Pairing Charge and Fitting Grease: An Antibody Fv on a FaeA-like Protein

How does a binder hold a surface that is strongly basic in some places and greasy or aromatic in others? That is the problem posed by this site on a FaeA-like family protein from Enterobacterales. Arginines and lysines crowd its helices beside tyrosines and leucines, and a proline-containing loop lies at one edge. The binder must answer both the charge and the grease. Every structure here is modelled and every change in binding is a prediction, not a measurement; whether any design really binds is unknown.

Target sequence: MENRKNSTQPSQTDQVFNVISKLCTVQEMQMAPPPESWPSTRDVAEQCDFTIYKARYLLLKLTDSGLVMVTPSPVKNSLRWYK
Starting VH and VL sequences: VH: QVQLPESGPRLVKPSETLSLTCSVSGESFSPRTNDETWIRQHPGKGLEWIGNIFYDGDMSYSPSLKTRLTISIDTSKNQFYLRLNSATAADTAVYYCARLTLLKSSDGQVAFAMDVWGQGTTVTVSS VL: DIVMTQSPLSLPVTPGEPASISCRSSQSLDEDNGDTTLDWYLQKPGQSPQLLIYLVENRFSGVPDRFSGSGSGTYFTLKISRVEAEDVGVYYCMQLNHEPFTFGQGTKVEIK

This is the structural model for those sequences.
């Protein structure tokens, strides 16, 4: 059995990055929108069909690599993420 | 040095609620990268994961305890709470809280691990 | 749930002797992003558990280099190249890939 079907799918980290890029791109690149409008961990988890744990883990990995920003504390009862 | 002492009543009667507090102290606590985990160890047995609470306020619970379990956080006090309703003798254990944090390896990989553990508190459920 | 099975459950060793502990998962712990969140913890007598190894093979700060981890997929190994008296205790593997997080049964290492 080959894994060709699986090799054409983005990694879980890429899926999260694509989702956060999509959620942020709906807003134009004139100015960073206010943090209240940034995606929450739950928004990302639901779009990726991941658990909150998985989404948080992958978002923190992306933040460590400098590809995603996170609010220093919860905004509207959740950490907020931006590309 | 981060410390996570557990506290709460050590004797609980059957059918009552087991309640514990984990108090986080020391520098280096970062709400963005630090979550809390509850682990228990029955007498003479191994370790059992009970649940997590993430700084986001979301929780996850062991399926075997989910219907009786509440984990919560007070970020202003850096305190984490465990409540286990309808206690039975099977809940007698040493209860640990542990910091769930993102560690970075020397080659730049990252992963969650429980890097700091409390000293544990023994809870006995008995009439 | 991912079941973690350790072998052996009891490991008496002579000081200076190597030791090897295996941990098998009921399903692969390899993720498509390359992350395999498999940890090793040591509980010394009368103490809380302490982290030894994270991400299969990475030693936590302060852990001696006589400890090494390896493995992939469903099979993982902790090795102690030369066991010392302070290494006695119960060793647990744990997976943090998928909730519920699960531990192996533990391996009790003792000096014989």
């Amino acid at each position: 059995m080959e894994n060709r079907k699986n090799s054409t799918q983005p990694s879980q980290t890429d899926q999260v990055f694509n989702v956060i890029s999509k959620l942020c791109t709906v807003q134009e690149m004139q100015m960073a929108p206010p943090p209240e409008s940034w995606p929450s961990t739950r928004d990302v988890a639901e779009q990726c069909d991941f658990t909150i744990y998985k989404a948080r883990y992958l978002l923190l990995k992306l933040t460590d690599s400098g590809l995603v920003m996170v609010t220093p504390s919860p905004v509207k009862n959740s950490l907020r993420w931006y590309k | 040095q981060v410390q996570l002492p557990e506290s709460g009543p050590r004797l609980v009667k059957p059918s009552e609620t087991l309640s514990l507090t984990c108090s986080v102290s020391g520098e280096s606590f970062s709400p963005r990268t630090n979550d809390e985990t509850w682990i228990r160890q029955h007498p003479g047995k191994g370790l059992e994961w009970i649940g997590n609470i993430f700084y986001d306020g979301d929780m996850s619970y062991s399926p075997s305890l989910k219907t009786r379990l509440t984990i919560s956080i007070d970020t202003s006090k850096n305190q984490f709470y465990l409540r286990l309703n309808s206690a039975t003798a099977a809940d007698t254990a040493v209860y640990y809280c542990a910091r769930l944090t993102l560690l970075k390896s020397s080659d730049g990989q990252v992963a969650f691990a429980m890097d700091v553990w409390g000293q544990g508190t023994t809870v006995t459920v008995s009439s | 749930d991912i079941v973690m099975t350790q072998s052996p459950l009891s490991l008496p060793v002579t000081p200076g002797e190597p030791a090897s502990i295996s941990c098998r998962s009921s399903q692969s712990l390899d993720e498509d992003n390359g992350d395999t969140t498999l940890d090793w913890y040591l509980q010394k007598p009368g103490q809380s558990p302490q982290l030894l190894i994270y991400l299969v093979e990475n030693r936590f700060s302060g852990v001696p280099d006589r400890f090494s981890g390896s493995g992939s997929g469903t099979y993982f190994t902790l090795k102690i190249s030369r066991v010392e008296a302070e290494d006695v205790g119960v060793y647990y593997c744990m997976q943090l890939n998928h909730e519920p997080f699960t531990f192996g049964q533990g391996t009790k290492v003792e000096i014989k």

Numbering runs sequentially along each chain, not by an antibody scheme. On the target, the helices offer Arg42, Lys54, Arg56 and Lys61 as positive charges, Asp64 as a negative one, and Ile52, Tyr53, Tyr57 and Leu60 as greasy or aromatic surface. Ser11 to Thr13 form a polar stretch, and Val70 to Leu79 line the loop. The starting design is the first incumbent, and each later design is compared with the incumbent of its moment.

What does the replacement D35T, in CDR-L1 of VL, do? It is predicted to impair binding severely, so the incumbent stays. Asp35 hydrogen-bonds to target Tyr57, rests against it, and forms a salt bridge with Lys61. The model finds no trustworthy placement for the threonine variant, so its new contacts cannot be read. A likely reason for the loss is that threonine has no charge to pair with Lys61.

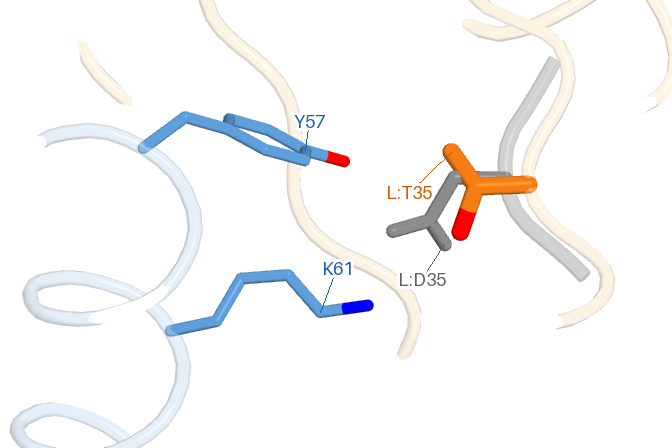
VL D35T laid onto the earlier design's pose, with the old side chain gray, the new one orange and target Tyr57 and Lys61 blue. Each close-up shows one of several predicted models, with close polar atoms joined by dashes; only those that persist from model to model count as bonds in the text.

Next, three replacements come together: VH D35S in CDR-H1, VH V110L in CDR-H3 and VL L96M in CDR-L3. How do they fare? The design is predicted to bind more tightly and becomes the incumbent. VH Asp35 gives up a salt bridge with target Arg56, and Ser35 makes no steady contact. Leu110 keeps the backbone hydrogen bond to Tyr57 and the contact with Lys61, and adds Asp64. Met96 trades a backbone hydrogen bond to Tyr53 for side-chain contact with it. Perhaps leucine fills space better than valine, but the three effects cannot be separated.

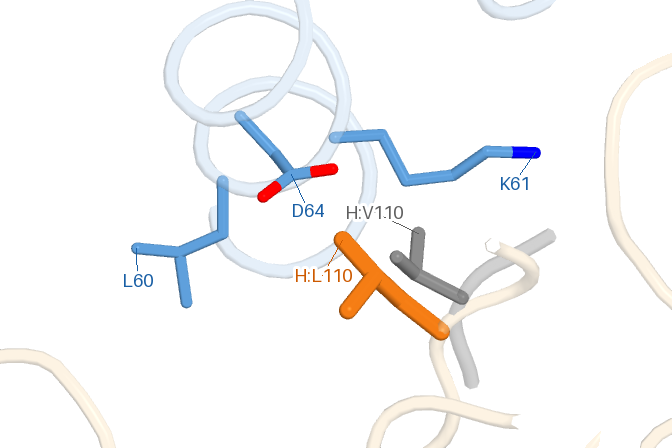
VH V110L with target Leu60, Lys61 and Asp64.

What do VH R32I in CDR-H1 and VL N33D in CDR-L1 do as a pair? Together they are predicted to improve binding, and both are carried forward. Ile32 touches the same target residues as Arg32 did: Val70, Pro72 and Leu79. Asn33 only rested against Gln12, whereas Asp33 hydrogen-bonds to Ser11 and Thr13. Elsewhere, VL Glu31 loses a hydrogen bond to Gln12 and VL Asn97 one to Lys54. Isoleucine probably suits its greasy neighbors better than a charged arginine, though neither replacement is tested alone.

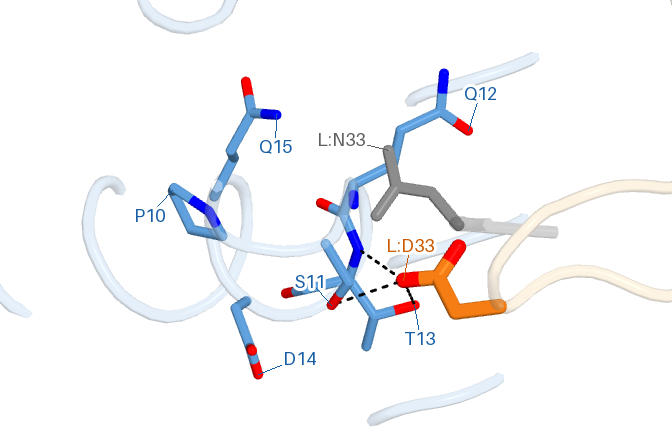
VL N33D with target residues Pro10 to Gln15.

What if that isoleucine becomes methionine, I32M, alongside N52Q in CDR-H2 and L100K in CDR-H3, all in VH? The design is predicted to bind more weakly, and the incumbent stays. Met32 gains a backbone hydrogen bond to target Arg56 and touches Leu60, but leaves Pro72 and Leu79. Positions 52 and 100 only graze Tyr53 before and after. VL Met96 also loses Tyr53, and VL Glu99 its hydrogen bond to Thr51. The flexible methionine may fit the loop less well, but the contacts do not single out a culprit.

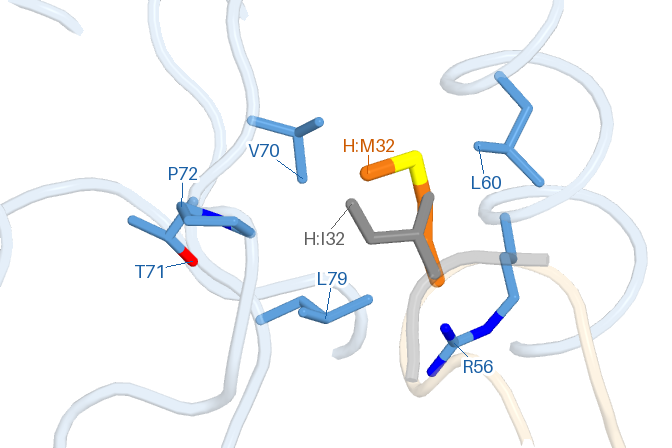
VH I32M with target Arg56, Leu60, Val70, Thr71, Pro72 and Leu79.

Do VH K104R, in CDR-H3, and VL F101M, in CDR-L3, preserve binding? They are predicted to impair it, so neither is kept. Arg104 retains lysine's salt bridge with target Asp64, and Met101 still touches Tyr53 as phenylalanine did, so the listed contacts explain little. One possibility is that methionine, lacking a ring, is a poorer partner for tyrosine.

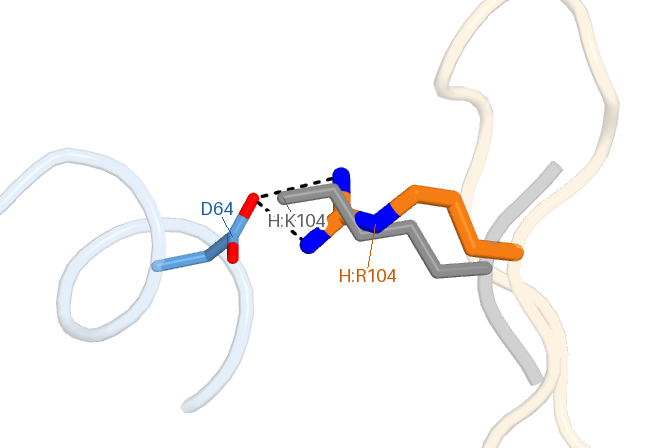
VH K104R with target Asp64.

Now consider VH Y55F in CDR-H2, VH L110F in CDR-H3 and VL G34A in CDR-L1. Is this combination welcome? It is predicted to bind more weakly, and the incumbent stands. Position 55 has no steady contact either way. Phe110 keeps all of leucine's contacts and adds target Tyr57, while Ala34 lightly meets Gln12, Tyr57 and Lys61 where glycine met nothing. These contacts do not explain the loss; the phenylalanine may simply be too large.

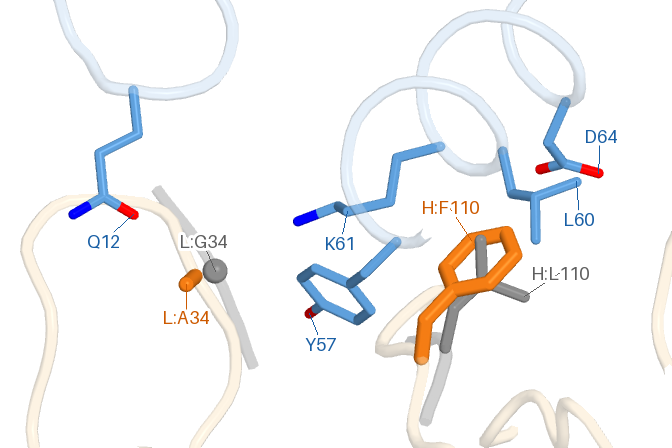
VH L110F and VL G34A with target Gln12, Tyr57, Leu60, Lys61 and Asp64.

What does G34V do as the only replacement, at the same VL glycine? It is predicted to improve binding, and the design becomes the incumbent. Val34 rests against target Tyr57, which glycine did not reach. Nearby, VL Glu31 gains a hydrogen bond to Gln12, as does the backbone of VL Asp32. The gain belongs to this one change, plausibly because valine offers the tyrosine a greasy surface.

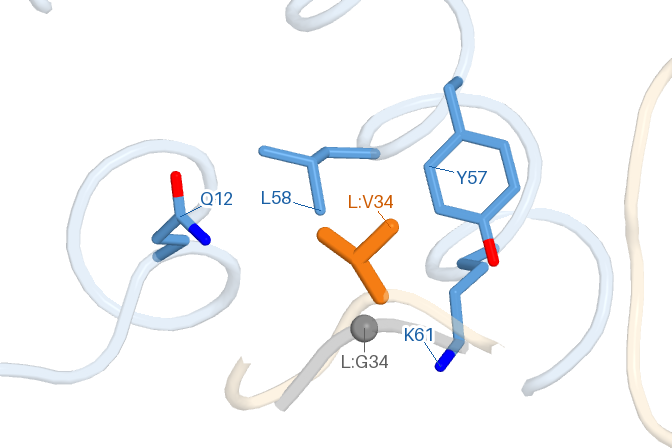
VL G34V with target Gln12, Tyr57, Leu58 and Lys61.

What follows from VH D58V in CDR-H2 and L100V in CDR-H3, with VL E31L in CDR-L1? Binding is predicted to be impaired, and all three are dropped. Asp58 had salt bridges with target Arg42 and Arg56, but Val58 keeps only its contact with Ile52. Glu31 paired with Lys54 and hydrogen-bonded to Gln12, while Leu31 has no steady contact. Val100 loses a marginal touch on Tyr53. Greasy side chains cannot pair with the target's positive charges, which probably matters here, though the shares are unknown.

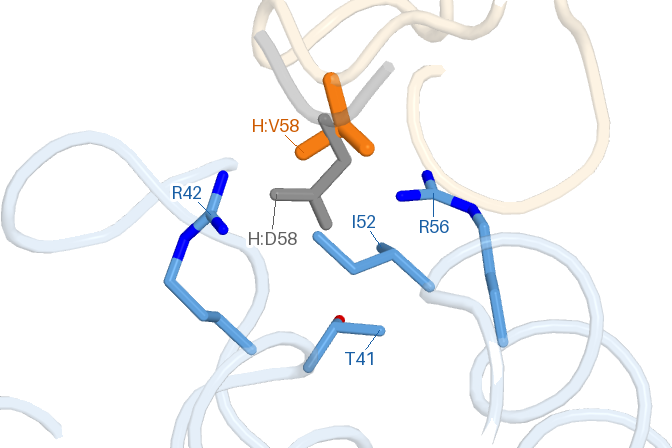
VH D58V with target Thr41, Arg42, Ile52 and Arg56.

Does the interface accept VH D56N in CDR-H2 together with VL V34F in CDR-L1 and F101V in CDR-L3? This design is predicted to bind much more weakly, and the incumbent remains. Asp56 had a salt bridge with target Arg56, a hydrogen bond to the backbone of Leu79, and contacts with Pro74 and Ser78; Asn56 keeps only a hydrogen bond to Arg56. Phe34 spreads over Tyr53, Lys54 and Tyr57, yet VL Asp35 loses its salt bridge with Lys61. Val101 no longer reaches Tyr53. Loss of charge at VH position 56 is one likely contributor among several.

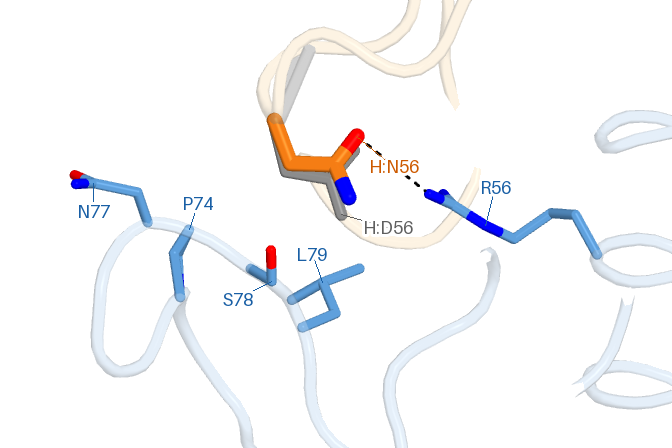
VH D56N with target Arg56, Pro74, Asn77, Ser78 and Leu79.

Does E57S, in CDR-L2 of VL, matter? Binding is predicted to be about the same, and the replacement is not adopted. Neither Glu57 nor Ser57 makes a steady contact with the target, which fits the flat result.

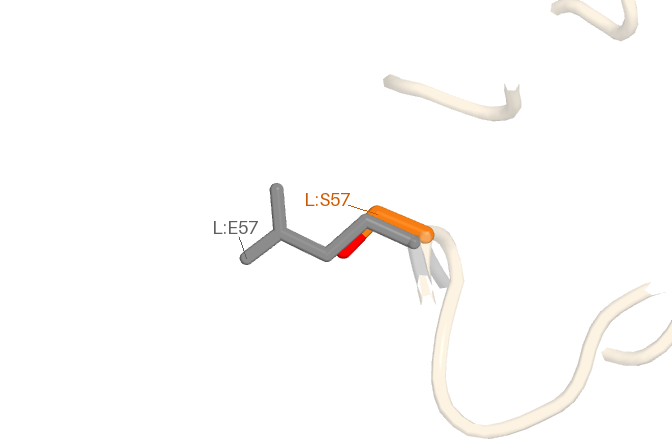
VL E57S, with no target residue close enough to be drawn.

What do L100F, K104R and L110Y, all in CDR-H3 of VH, do together? They are predicted to impair binding, and the incumbent stays. Phe100 now lies against target Tyr53, Arg104 keeps the salt bridge with Asp64, and Tyr110 adds Tyr57 to leucine's contacts. Meanwhile, VH Leu102 loses Leu60 and VL Met96 loses Tyr53. The added bulk may disturb neighboring contacts, but no single replacement can be blamed.

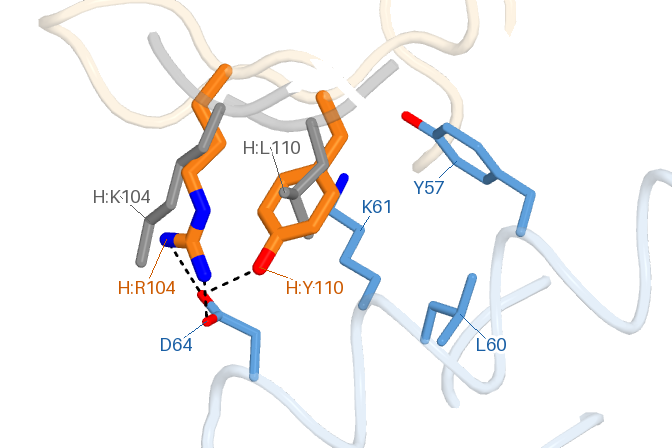
VH L110Y and K104R with target Tyr57, Leu60, Lys61 and Asp64.

How about VH T101S in CDR-H3 with VL D32S in CDR-L1? Predicted binding hardly moves, and the incumbent stays. Position 101 has no steady contact in either version. The backbone of Asp32 hydrogen-bonds to target Gln12, while Ser32 only brushes it. The aspartate's side chain was not making that bond, which may be why its removal costs little.

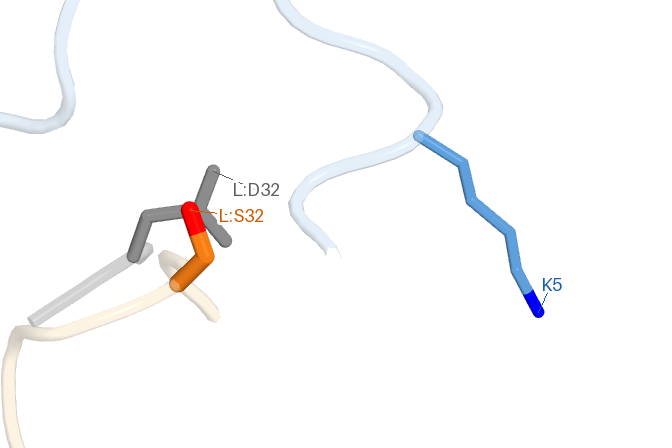
VL D32S with target Lys5.

Would N58S, a lone replacement in CDR-L2 of VL, be felt? It is predicted to leave binding essentially unchanged, and it is not carried forward. Neither Asn58 nor Ser58 has a steady target contact, so little was probably at stake.

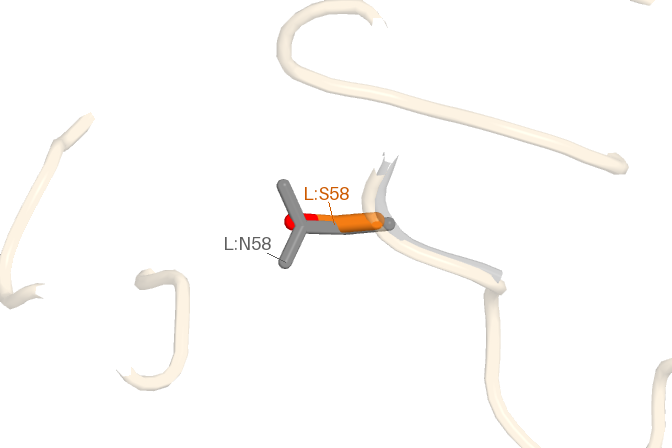
VL N58S, with no target residue close enough to be drawn.

Three side chains change at once in VH D58P (CDR-H2), VH L110V (CDR-H3) and VL D33N (CDR-L1). Can the interface absorb that? It is predicted to bind far more weakly, and nothing is kept. Pro58 loses both arginine salt bridges and retains only target Ile52. Val110 keeps its backbone hydrogen bond to Tyr57 but no longer touches Asp64. Asp33 had hydrogen bonds to Ser11, Gln12, Thr13 and Lys61; Asn33 merely rests against Ser11. Lost negative charge is a reasonable suspect, but the blame cannot be divided.

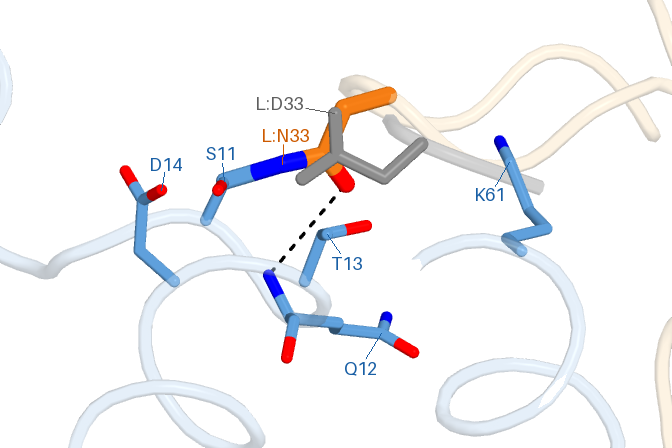
VL D33N with target Ser11, Gln12, Thr13, Asp14 and Lys61.

Do T37S, in CDR-L1, and N58S, in CDR-L2, change the picture for VL when made together? Binding is predicted to be about the same, and the incumbent holds. Neither position has a steady contact before or after, in keeping with two small polar swaps away from the target.

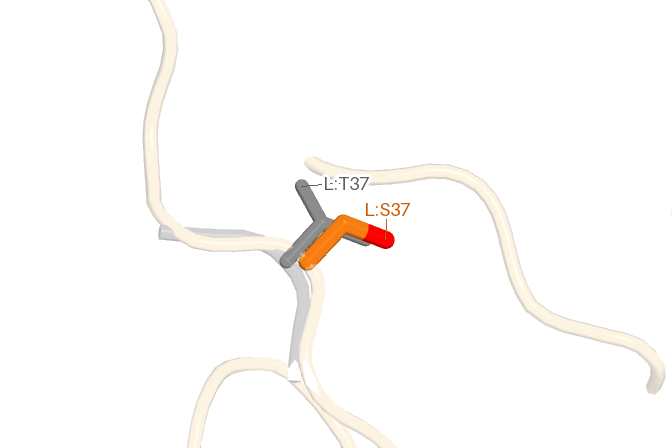
VL T37S, with no target residue close enough to be drawn.

What of VH Y55L in CDR-H2 with VL D32S in CDR-L1? The prediction shows no real difference, so the incumbent is retained. Position 55 lacks steady contact as tyrosine or leucine. Ser32 keeps the backbone hydrogen bond to target Gln12, a bond that does not need the aspartate side chain.

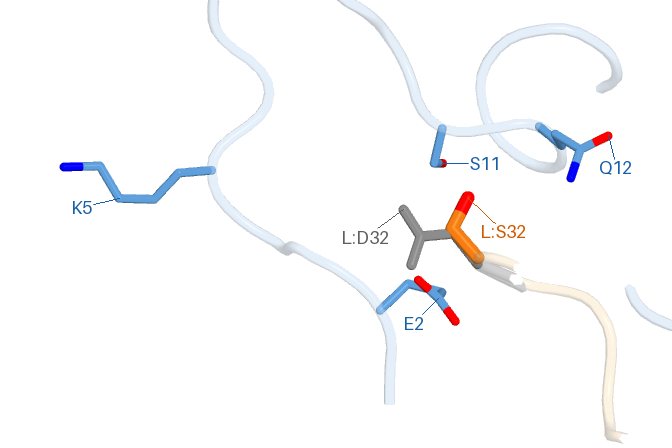
VL D32S with target Glu2, Lys5, Ser11 and Gln12.

How do two lysines fare, VH N52K in CDR-H2 and L100K in CDR-H3? The pair is predicted to impair binding severely, and the incumbent stays. Lys52 does lie against target Tyr53, where asparagine only grazed it, but Lys100 gains nothing. VH Ile32 loses Leu79, and VH Asp56 its hydrogen bond to that residue's backbone. Adding positive charge to a site rich in arginine and lysine is probably unfavorable.

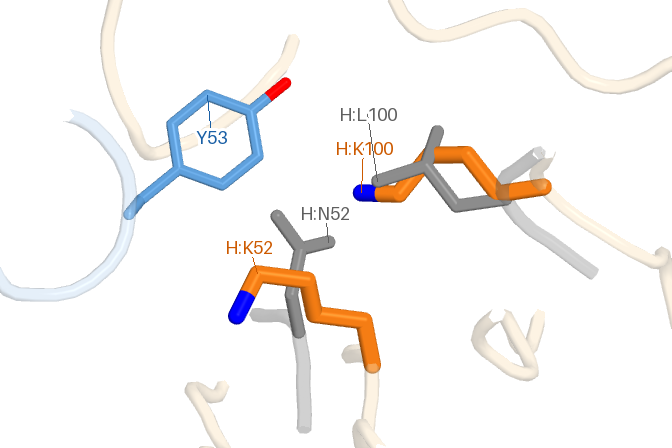
VH N52K and L100K with target Tyr53.

What happens with VH P31D in CDR-H1 and VL E31L in CDR-L1? The design is predicted to bind more weakly, and the incumbent is unchanged. Pro31 made a backbone hydrogen bond to target Arg56 and touched Pro74; Glu31 held Gln12 and Lys54. Asp31 and Leu31 both lack steady contacts, and VL Asp35 also loses its hydrogen bond to Tyr57. Leucine's inability to pair with Lys54 may contribute, but the two replacements are not separated.

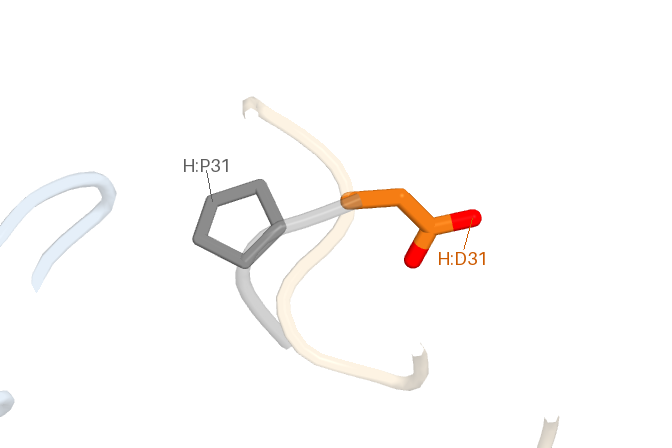
VH P31D, with the old binder laid onto the new pose and no target residue close enough to be drawn.

The overall best is therefore the design that gained VL G34V. It carries VH R32I, D35S and V110L with VL N33D, G34V and L96M, and is predicted to bind far more tightly than the start, through an interface modelled with moderate confidence.

Final VH and VL sequences: VH: QVQLPESGPRLVKPSETLSLTCSVSGESFSPITNSETWIRQHPGKGLEWIGNIFYDGDMSYSPSLKTRLTISIDTSKNQFYLRLNSATAADTAVYYCARLTLLKSSDGQLAFAMDVWGQGTTVTVSS VL: DIVMTQSPLSLPVTPGEPASISCRSSQSLDEDDVDTTLDWYLQKPGQSPQLLIYLVENRFSGVPDRFSGSGSGTYFTLKISRVEAEDVGVYYCMQMNHEPFTFGQGTKVEIK

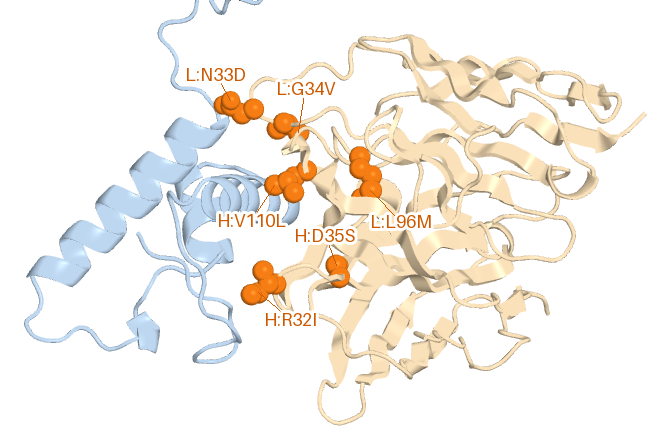
The whole final complex, target pale blue and binder pale orange, with side chains that differ from the start as orange spheres.

What does this target want from a binder? The predictions favor acidic side chains placed opposite its basic residues. The clearest case is VL Asp35, facing Lys61 and Tyr57, because its loss was tested alone. VH Asp56 and Asp58, facing the arginines, and VL Glu31, facing Lys54, fit the same pattern, as does VL Asp33 by the polar stretch, but all were changed only in company. Acid is not useful everywhere: VH Asp35 gave way to serine in a design predicted to be better.

The greasy positions seem to need fit more than bulk. Valine at VL 34 is the one gain isolated here; alanine and phenylalanine appeared there only in weaker combinations. Leucine at VH 110, isoleucine at VH 32 and phenylalanine at VL 101 are likewise favored over the alternatives tried, with the same caution. VH Lys104 is best left alone, since arginine kept its salt bridge yet appeared only in weaker designs. It seems wise to avoid new lysines at VH 52 and 100. VL positions 57 and 58 look free to vary to serine, and VL 32 and 37 probably are too.